# Editing a minibinder against a Bola-like protein

The surface we are looking at is the edge of a β-sheet on a Bola-like protein, together with the loops beside it and a small part of a helix. An 81-residue minibinder covers it by laying its own strand along that edge, with a helix on either side.

The target sequence is: MFLRAAFRRPLRPTLLPSRLLATTPIRASAPSSAAQAPSSTVAPQQPALTKPTDLDAEESAIWDQLVANLSPTALTVRDVSGGCGSMYAIDVVSPAFKGVSLLKQQRMVNAVLGDRVKSWHGLQLRTKAA

The starting binder is: NRRRIRRAMKRMERLIVEFFSRLGVTFVFFEPDDEQIEEIFKSYGPLLERIEPIARRHPSLRRDYEEIRRAYEELKRLLSQ

Here is the predicted structure of the unmutated complex.
């Protein structure tokens, strides 16, 4: 069970200043014959997760990141800070959680969210195996 | 002053975390920078508006909700000084 954590959480903006000089020159070696087959094969599975059309840009980015990494069968992402982008409620149902303890499920979600959570002030998180 | 404000924030947030924990729901708060405090305060009103109907549906949580409201009003008072 998550503790009532963490006024005492150590300050964790690992502020990763982009002091890393990423001005490396662009590698120019694009393969000239990128014949790509579209492999959007018709998948036999059918969990029809439909992305809501009323997500704001940040909610949409969170949605896409969770779908890409956890293959959820149900997902809800909501800003609960009145539009300030500082508190989110996230409900994830995923087969990736099958046989995984509740604490580990929540750690998996936090790992997927990564650096995003460092700019948030609060998070309500529910996870369930599907 | 900022120490009293931070102490009031942490008390209110602890009460909120305990409220959700009694519903089996995980809610966590992260430490803010001093510059963020007033903007974050604007977020608590909407959050309490979400909490109030939950407390109405669960009478055993109404006292907990009233404690959260009192803590919110104290924080609001400190920020208006």
């Amino acid at each position: 069970m998550f503790l009532r954590a963490a006024f005492r959480r150590p300050l964790r903006p690992t502020l990763l200043p982009s002091r890393l000089l990423a001005t490396t020159p662009i590698r120019a070696s694009a393969p000239s014959s990128a014949a790509q087959a579209p492999s959007s094969t018709v998948a036999p599975q059918q969990p029809a997760l439909t992305k809501p059309t009323d997500l704001d840009a940040e909610e949409s980015a969170i949605w896409d990141q969770l779908v890409a990494n956890l293959s959820p069968t149900a997902l809800t992402v909501r800003d609960v800070s009145g539009g300030c982008g500082s508190m989110y409620a996230i409900d994830v149902v995923s087969p990736a959680f099958k046989g995984v303890s509740l604490l580990k499920q929540q750690r998996m979600v936090n790992a997927v969210l990564g650096d995003r959570v460092k700019s948030w002030h609060g998070l309500q998180l529910r996870t369930k195996a599907a | 002053n900022r120490r009293r404000i931070r102490r009031a924030m942490k008390r209110m947030e602890r009460l909120i975390v305990e409220f959700f924990s009694r519903l089996g729901v995980t809610f966590v708060f992260f430490e803010p920078d001093d510059e963020q405090i007033e903007e974050i305060f604007k977020s608590y009103g909407p959050l309490l508006e979400r909490i109030e109907p939950i407390a109405r549906r669960h009478p055993s949580l109404r006292r907990d909700y009233e404690e959260i409201r009192r803590a919110y009003e104290e924080l609001k008072r400190l920020l208006s000084q």

Every structure and outcome we will see is a computer prediction, untested in the laboratory.

Let's walk across the starting interface. Binder T26 and V28 make backbone hydrogen bonds with target L125 and L123, and binder F30 continues the pairing with target H121. That histidine is a busy spot, also hydrogen-bonding with binder E13 and Y44. Farther along, the binder's second helix brings S43, P46 and R50 against the target loop running from V80 to S86.

Each mutant is built on the running best and compared with it. All edited positions belong to the binder.

## P32→L

We begin with P32→L, and the predicted effect is positive. In the loop after the binder's strand, proline rests against target H121, and leucine does the same, so the contacts do not explain the gain. Removing proline's ring may let the loop settle more comfortably. L32 goes into the running best.

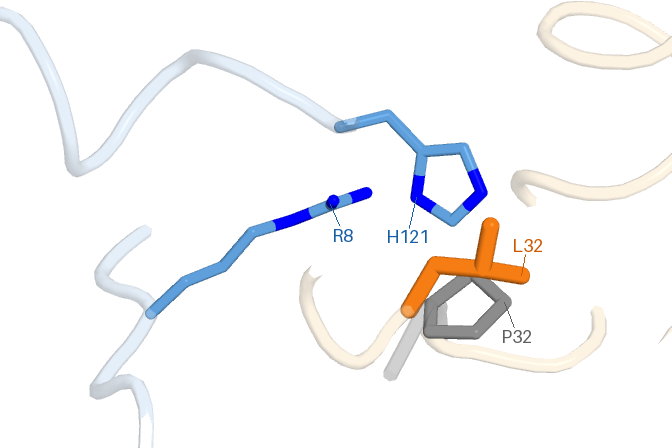
P32→L near target R8 and H121, with the old binder laid onto the new pose, the old side chain gray, the new one orange and target residues blue. These views use one predicted model apiece and draw its polar contacts as dashes; the text follows the consensus of the predictions, so the two can differ.

## E13→R, F30→W and Q36→K

This mutant combines E13→R, F30→W and Q36→K, and it scores far below the running best. The model cannot place it reliably. Arginine reverses the charge of a residue that hydrogen-bonds to target H121, while tryptophan enlarges a ring already lying against target V117 and W120 through L123. Either could be disruptive. Q36, in the second helix, has no lasting target contact to lose.

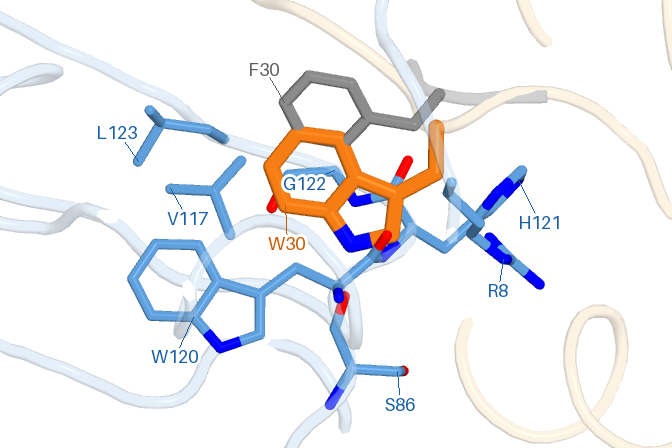
F30→W laid onto the earlier pose, with target V117, W120, H121 and L123.

## E13→Q, T26→S and E31→I

For E13→Q, T26→S and E31→I together, the predicted effect is strongly negative, and the binding mode becomes uncertain. Glutamine removes the charge facing target H121. Serine could keep T26's hydrogen bond to target Q106, but it lacks the branching that favors a strand. Loop residue E31 has no consistent partner in the running best. Even conservative-looking edits may add up.

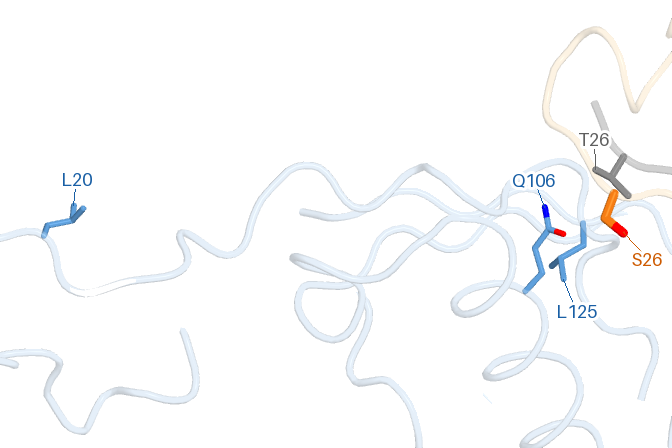
T26→S with target L20, Q106 and L125.

## E13→P and P46→Q

With E13→P and P46→Q, the design scores far below the running best. No dependable pose emerges. Proline cannot supply glutamate's hydrogen bond to target H121, and it tends to break helices. At 46, a compact ring lying on target S81 and G82 becomes a flexible polar chain. Notice that E13 has changed in each of these setbacks, though never alone.

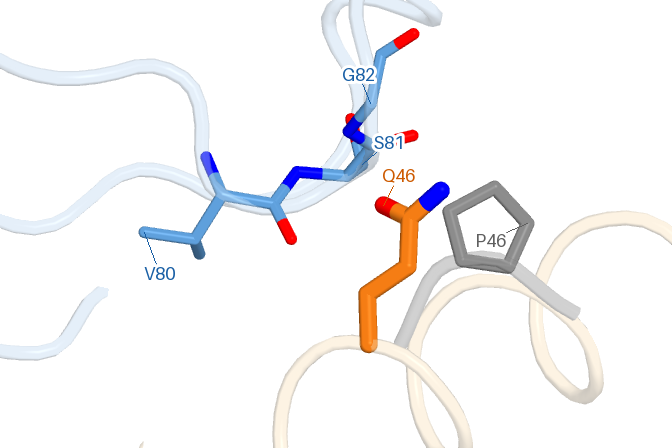
P46→Q beside target V80, S81 and G82.

## Q36→N, S43→N and R50→K

Now take Q36→N, S43→N and R50→K, all in the second helix: the predicted effect is negative, and large. The binder's position is left unresolved. S43 sits against target S81 and M87 and hydrogen-bonds to S86, a space that may be tight for asparagine. Lysine at 50 keeps a positive charge where arginine approaches target R78. Asparagine is also a poor helix former, which could matter even at 36, with no regular target contact.

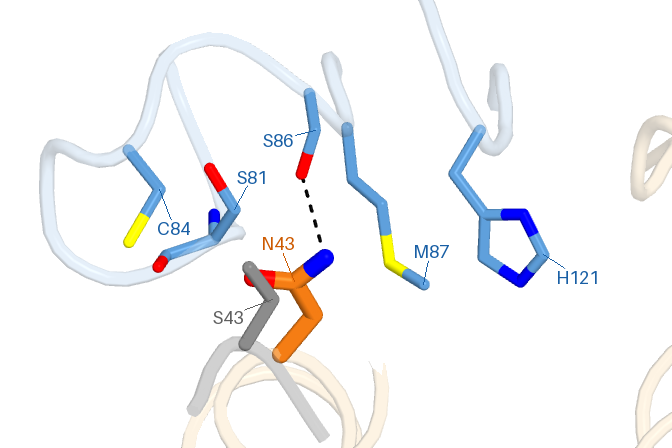
S43→N among target S81, C84, S86 and M87.

## V25→A

On its own, V25→A scores below the running best. Valine, just before the binder's strand, lies against target Q124 and R126, whereas alanine only grazes them. Here we can assign the loss to one edit. The likely reason is that valine's branches cover the carbon-rich stems of those polar side chains, and a lone methyl falls short.

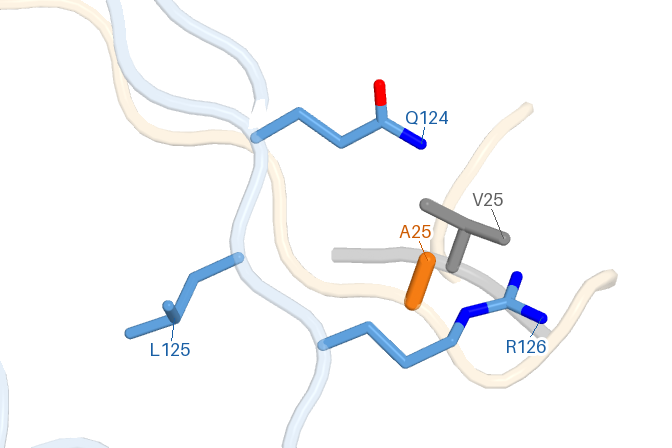
V25→A next to target Q124, L125 and R126.

## V25→R, F30→I and P46→L

The predicted effect of V25→R, F30→I and P46→L is sharply negative. We get no trustworthy complex to inspect. Arginine puts a positive charge where valine meets target R126. Isoleucine replaces the flat ring by target W120 and H121 with a branched shape, and leucine adds reach where proline fits against target S81 and G82. We cannot separate these possible costs.

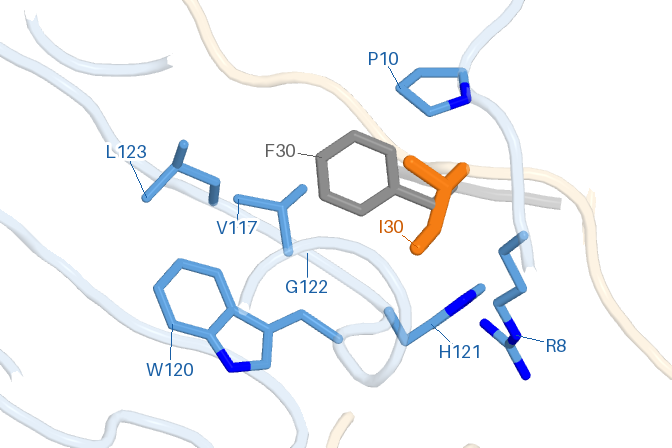
F30→I laid onto the earlier pose, near target V117, W120, H121 and L123.

## F29→Q, E31→D and Y44→D

Next come F29→Q, E31→D and Y44→D, which together score far below the running best. The model finds no convincing placement. Both F29 and Y44 lie against target M87 and H121, with Y44 also hydrogen-bonding to the histidine. Replacing both rings with polar groups plausibly strips that patch of its cover and weakens the binder's own core. E31→D merely shortens a residue without a stable partner.

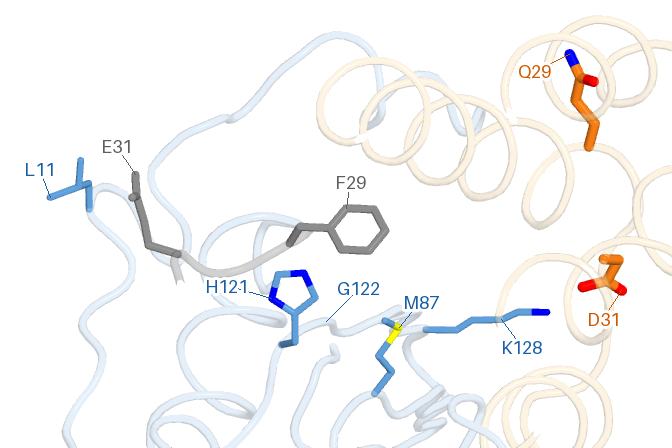
F29→Q and E31→D laid onto the earlier pose, with target M87, H121 and G122.

## P53→E

The single edit P53→E has a negative predicted effect. Neither proline nor glutamate maintains a contact with the target from this part of the second helix, so the interface offers no explanation. Proline may help shape the helix in this design. The running best stays as it is.

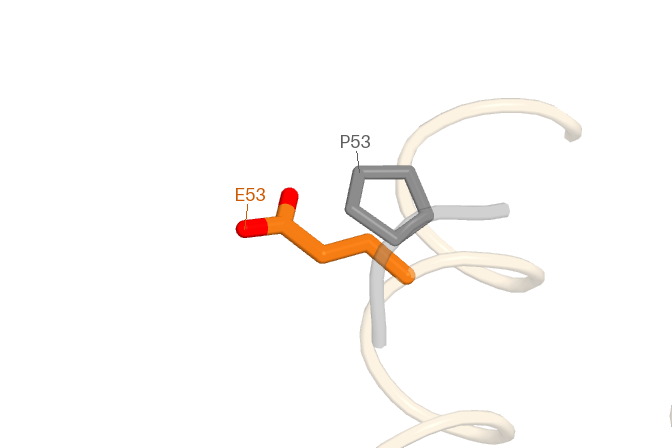
P53→E, with no target residue close enough to draw.

## F27→M, F30→P and L32→V

Put F27→M, F30→P and L32→V together, and the mutant scores far below the running best. Its pose is unreliable. Methionine gives up the ring lying across target G122, L123 and Q124, and valine shortens the side chain touching target H121. Proline at 30 has no backbone NH to donate, so it could undermine the pairing with that histidine.

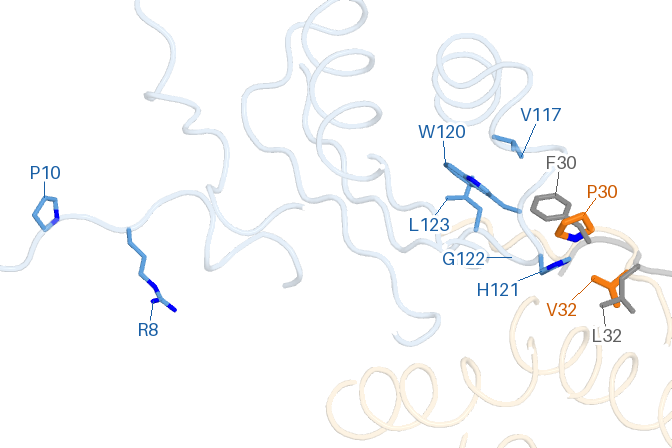
F30→P and L32→V near target V117, W120, H121 and G122.

## Q36→E, S43→L and R50→D

For Q36→E, S43→L and R50→D, the predicted effect is heavily negative. Again the model cannot settle on an arrangement. Aspartate at 50 might seem attractive near target R78, but it offers little to cover target V80. Leucine at 43 adds bulk by target S81 and cannot make serine's hydrogen bond to S86. Q36→E adds charge at a position with no persistent contact.

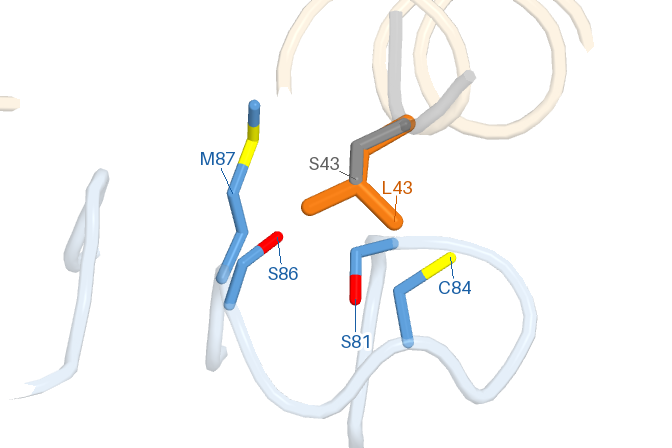
S43→L laid onto the earlier pose, with target S81, C84, S86 and M87.

## V28→T, P53→E and I54→T

The mutant carrying V28→T, P53→E and I54→T scores above the running best. Threonine, branched like valine, preserves the backbone bond to target L123, while 53 and 54 still have no regular target contact. Elsewhere, binder F20 now meets target Q124 and binder L47 meets target M87, as V25 leaves target R126. That suggests a shift in how the helices sit. Remember that P53→E alone was unfavorable: context matters. All three edits carry forward.

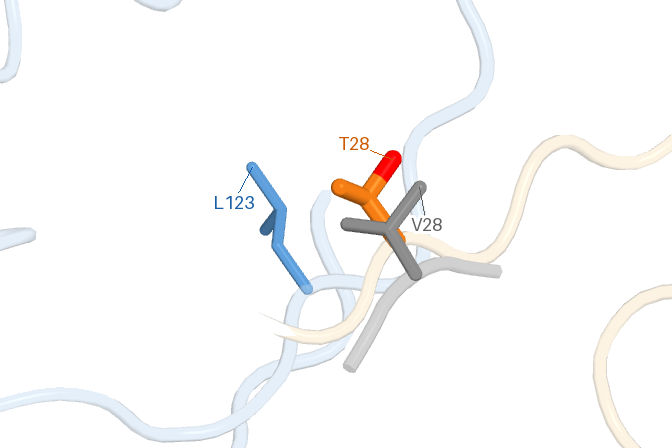
V28→T beside target L123.

## F20→Y and F30→A

With F20→Y and F30→A, the predicted effect is positive. Tyrosine keeps the first helix in contact with target Q124. Alanine gives up the ring's contacts with target V117, W120, G122 and L123, yet still touches H121 and pairs with its backbone. Binder Y44 loses its hold on that histidine, and binder L47 reaches target V80. So the ring at 30 is dispensable here, though neither edit can claim the gain alone. Both join the running best.

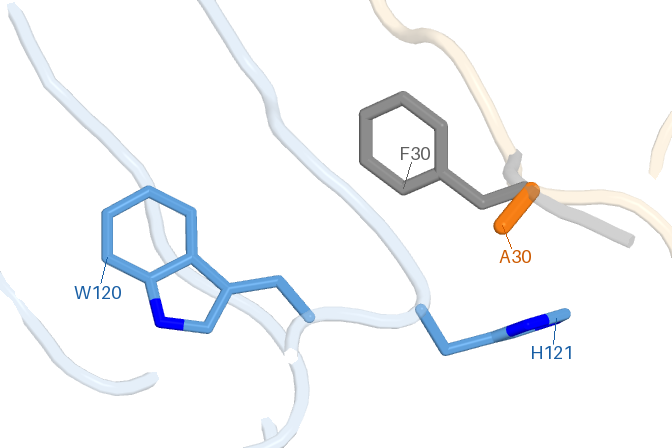
F30→A by target W120 and H121, with the old binder laid onto the new pose.

## F29→N, Y44→W and R50→T

The combination F29→N, Y44→W and R50→T scores far below the running best. The predicted placement is too uncertain to read. Asparagine removes the ring against target H121, and tryptophan may crowd the spot where tyrosine meets target M87. Threonine is probably too short to reproduce R50's contact with target V80 and its current hydrogen bond to target Q124.

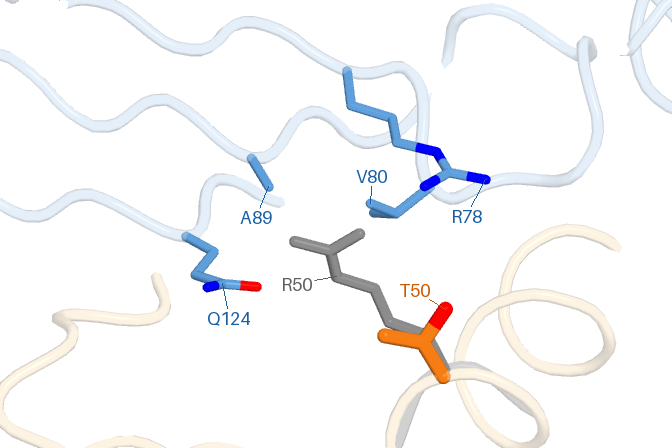
R50→T laid onto the earlier pose, with target R78, V80, A89 and Q124.

## A30→K and E31→F

Together, A30→K and E31→F have a strongly negative predicted effect. Lysine keeps the backbone pairing with target H121 and adds a hydrogen bond to the backbone of target K118, while binder Y44 regains its bond to H121. Phenylalanine finds no lasting partner where glutamate brushed the histidine. These contacts do not account for the drop, although an exposed greasy ring could be costly. Extra hydrogen bonds are no guarantee.

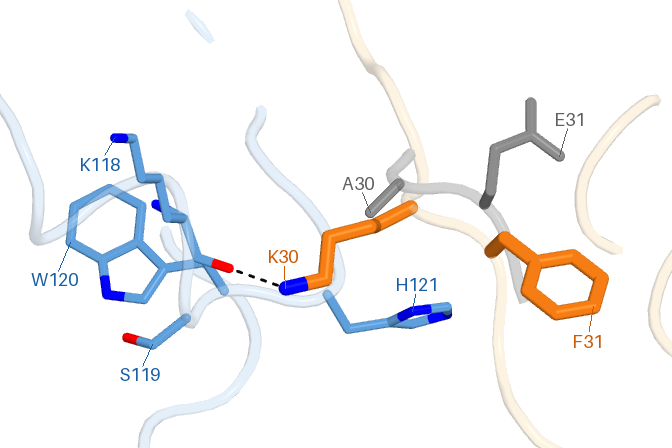
A30→K and E31→F near target K118, S119, W120 and H121.

## V25→I, S43→A and R50→I

Here we have V25→I, S43→A and R50→I, and the mutant scores above the running best. Isoleucine at 25 stays against target Q124. Alanine keeps the contact with target S81 without serine's hydrogen bond to S86. Isoleucine at 50 still covers target V80, dropping both the bond to target Q124 and the positive charge near target R78. Less repulsion and snug nonpolar packing may outweigh the lost bonds. The three edits are kept together.

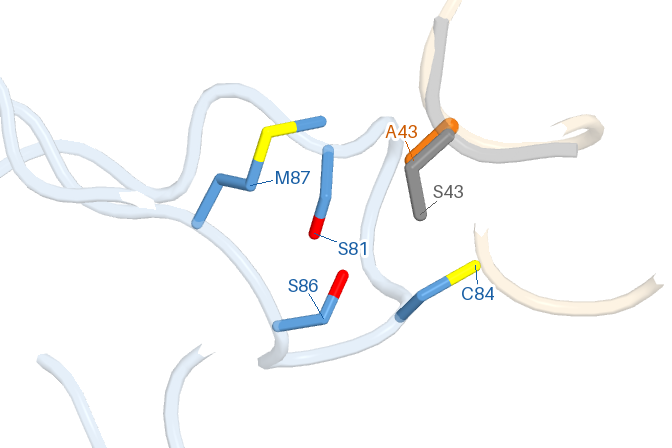
S43→A among target S81, C84, S86 and M87.

## I25→V, L32→M and A43→M

When I25→V, L32→M and A43→M are combined, the predicted effect is negative by a wide margin. No clear binding mode remains. Valine has already served against target Q124, and L32 now only skims target H121. That makes the long methionine at 43, where alanine meets target S81, the natural suspect, though it is not isolated.

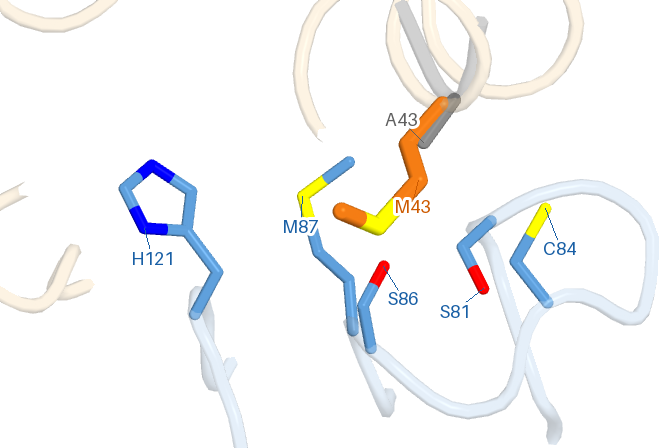
A43→M laid onto the earlier pose, with target S81, C84, S86 and M87.

## I25→N, L32→A and A43→L

The mutant with I25→N, L32→A and A43→L scores far below the running best. The model cannot position it with confidence. Asparagine makes the contact with target Q124 polar, alanine trims the side chain near target H121, and leucine again brings bulk toward target S81. Every mutant that enlarges position 43 has fared badly, always with other edits alongside.

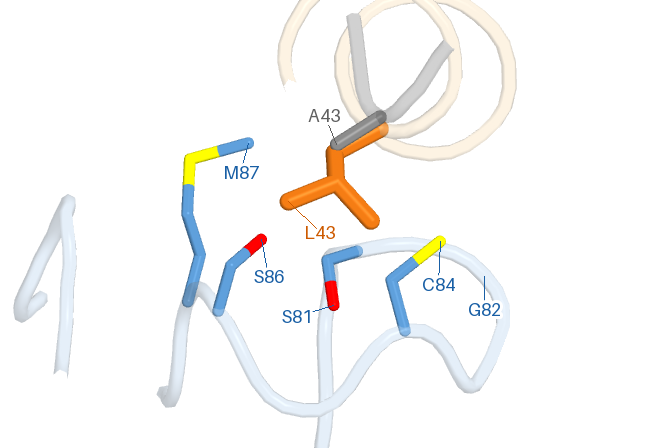
A43→L laid onto the earlier pose, with target S81, G82, S86 and M87.

## What this target wants

The best design overall comes from the V25→I, S43→A and R50→I step. It also carries F20→Y, V28→T, F30→A, P32→L, P53→E and I54→T. It scores far above the start, and its interface is predicted with confidence.

Its sequence is: NRRRIRRAMKRMERLIVEFYSRLGITFTFAELDDEQIEEIFKAYGPLLEIIEETARRHPSLRRDYEEIRRAYEELKRLLSQ

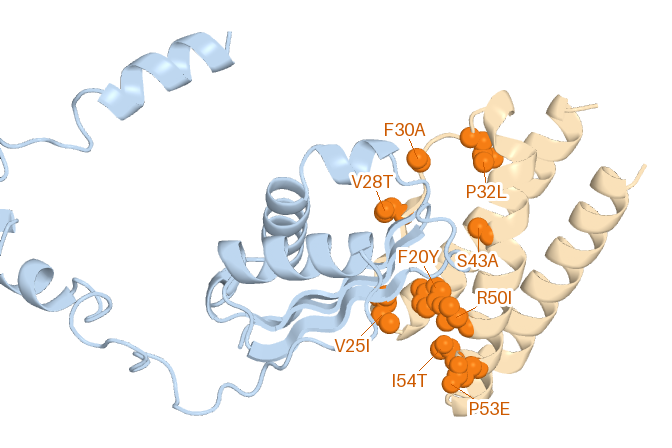
The whole final complex, with the target pale blue, the binder pale orange and side chains that differ from the start as orange spheres.

So what do the predictions favor? First, a paired strand: binder 26, 28 and 30 bond to the backbones of target L125, L123 and H121. Threonine suits 26, where it also reaches target Q106. Valine or threonine fits 28, and alanine is enough at 30.

Second, they favor nonpolar cover around that strand. Keep the binder's rings at 27, over target G122 to Q124, and at 29 and 44, by target M87. Target Q124 takes an aromatic residue at 20 and valine or isoleucine at 25. Target H121 is flanked by binder F29 and I40, with E13 providing a hydrogen bond.

Third, they favor a close fit against the target loop, with serine or alanine at 43, proline at 46, and hydrophobic L47 and I50 on target V80.

The predictions argue against trimming 25 to alanine. More tentatively, since those edits came in groups, avoid bulk at 43, proline in the pairing segment, polar replacements for the central rings, and giving up the glutamate at 13.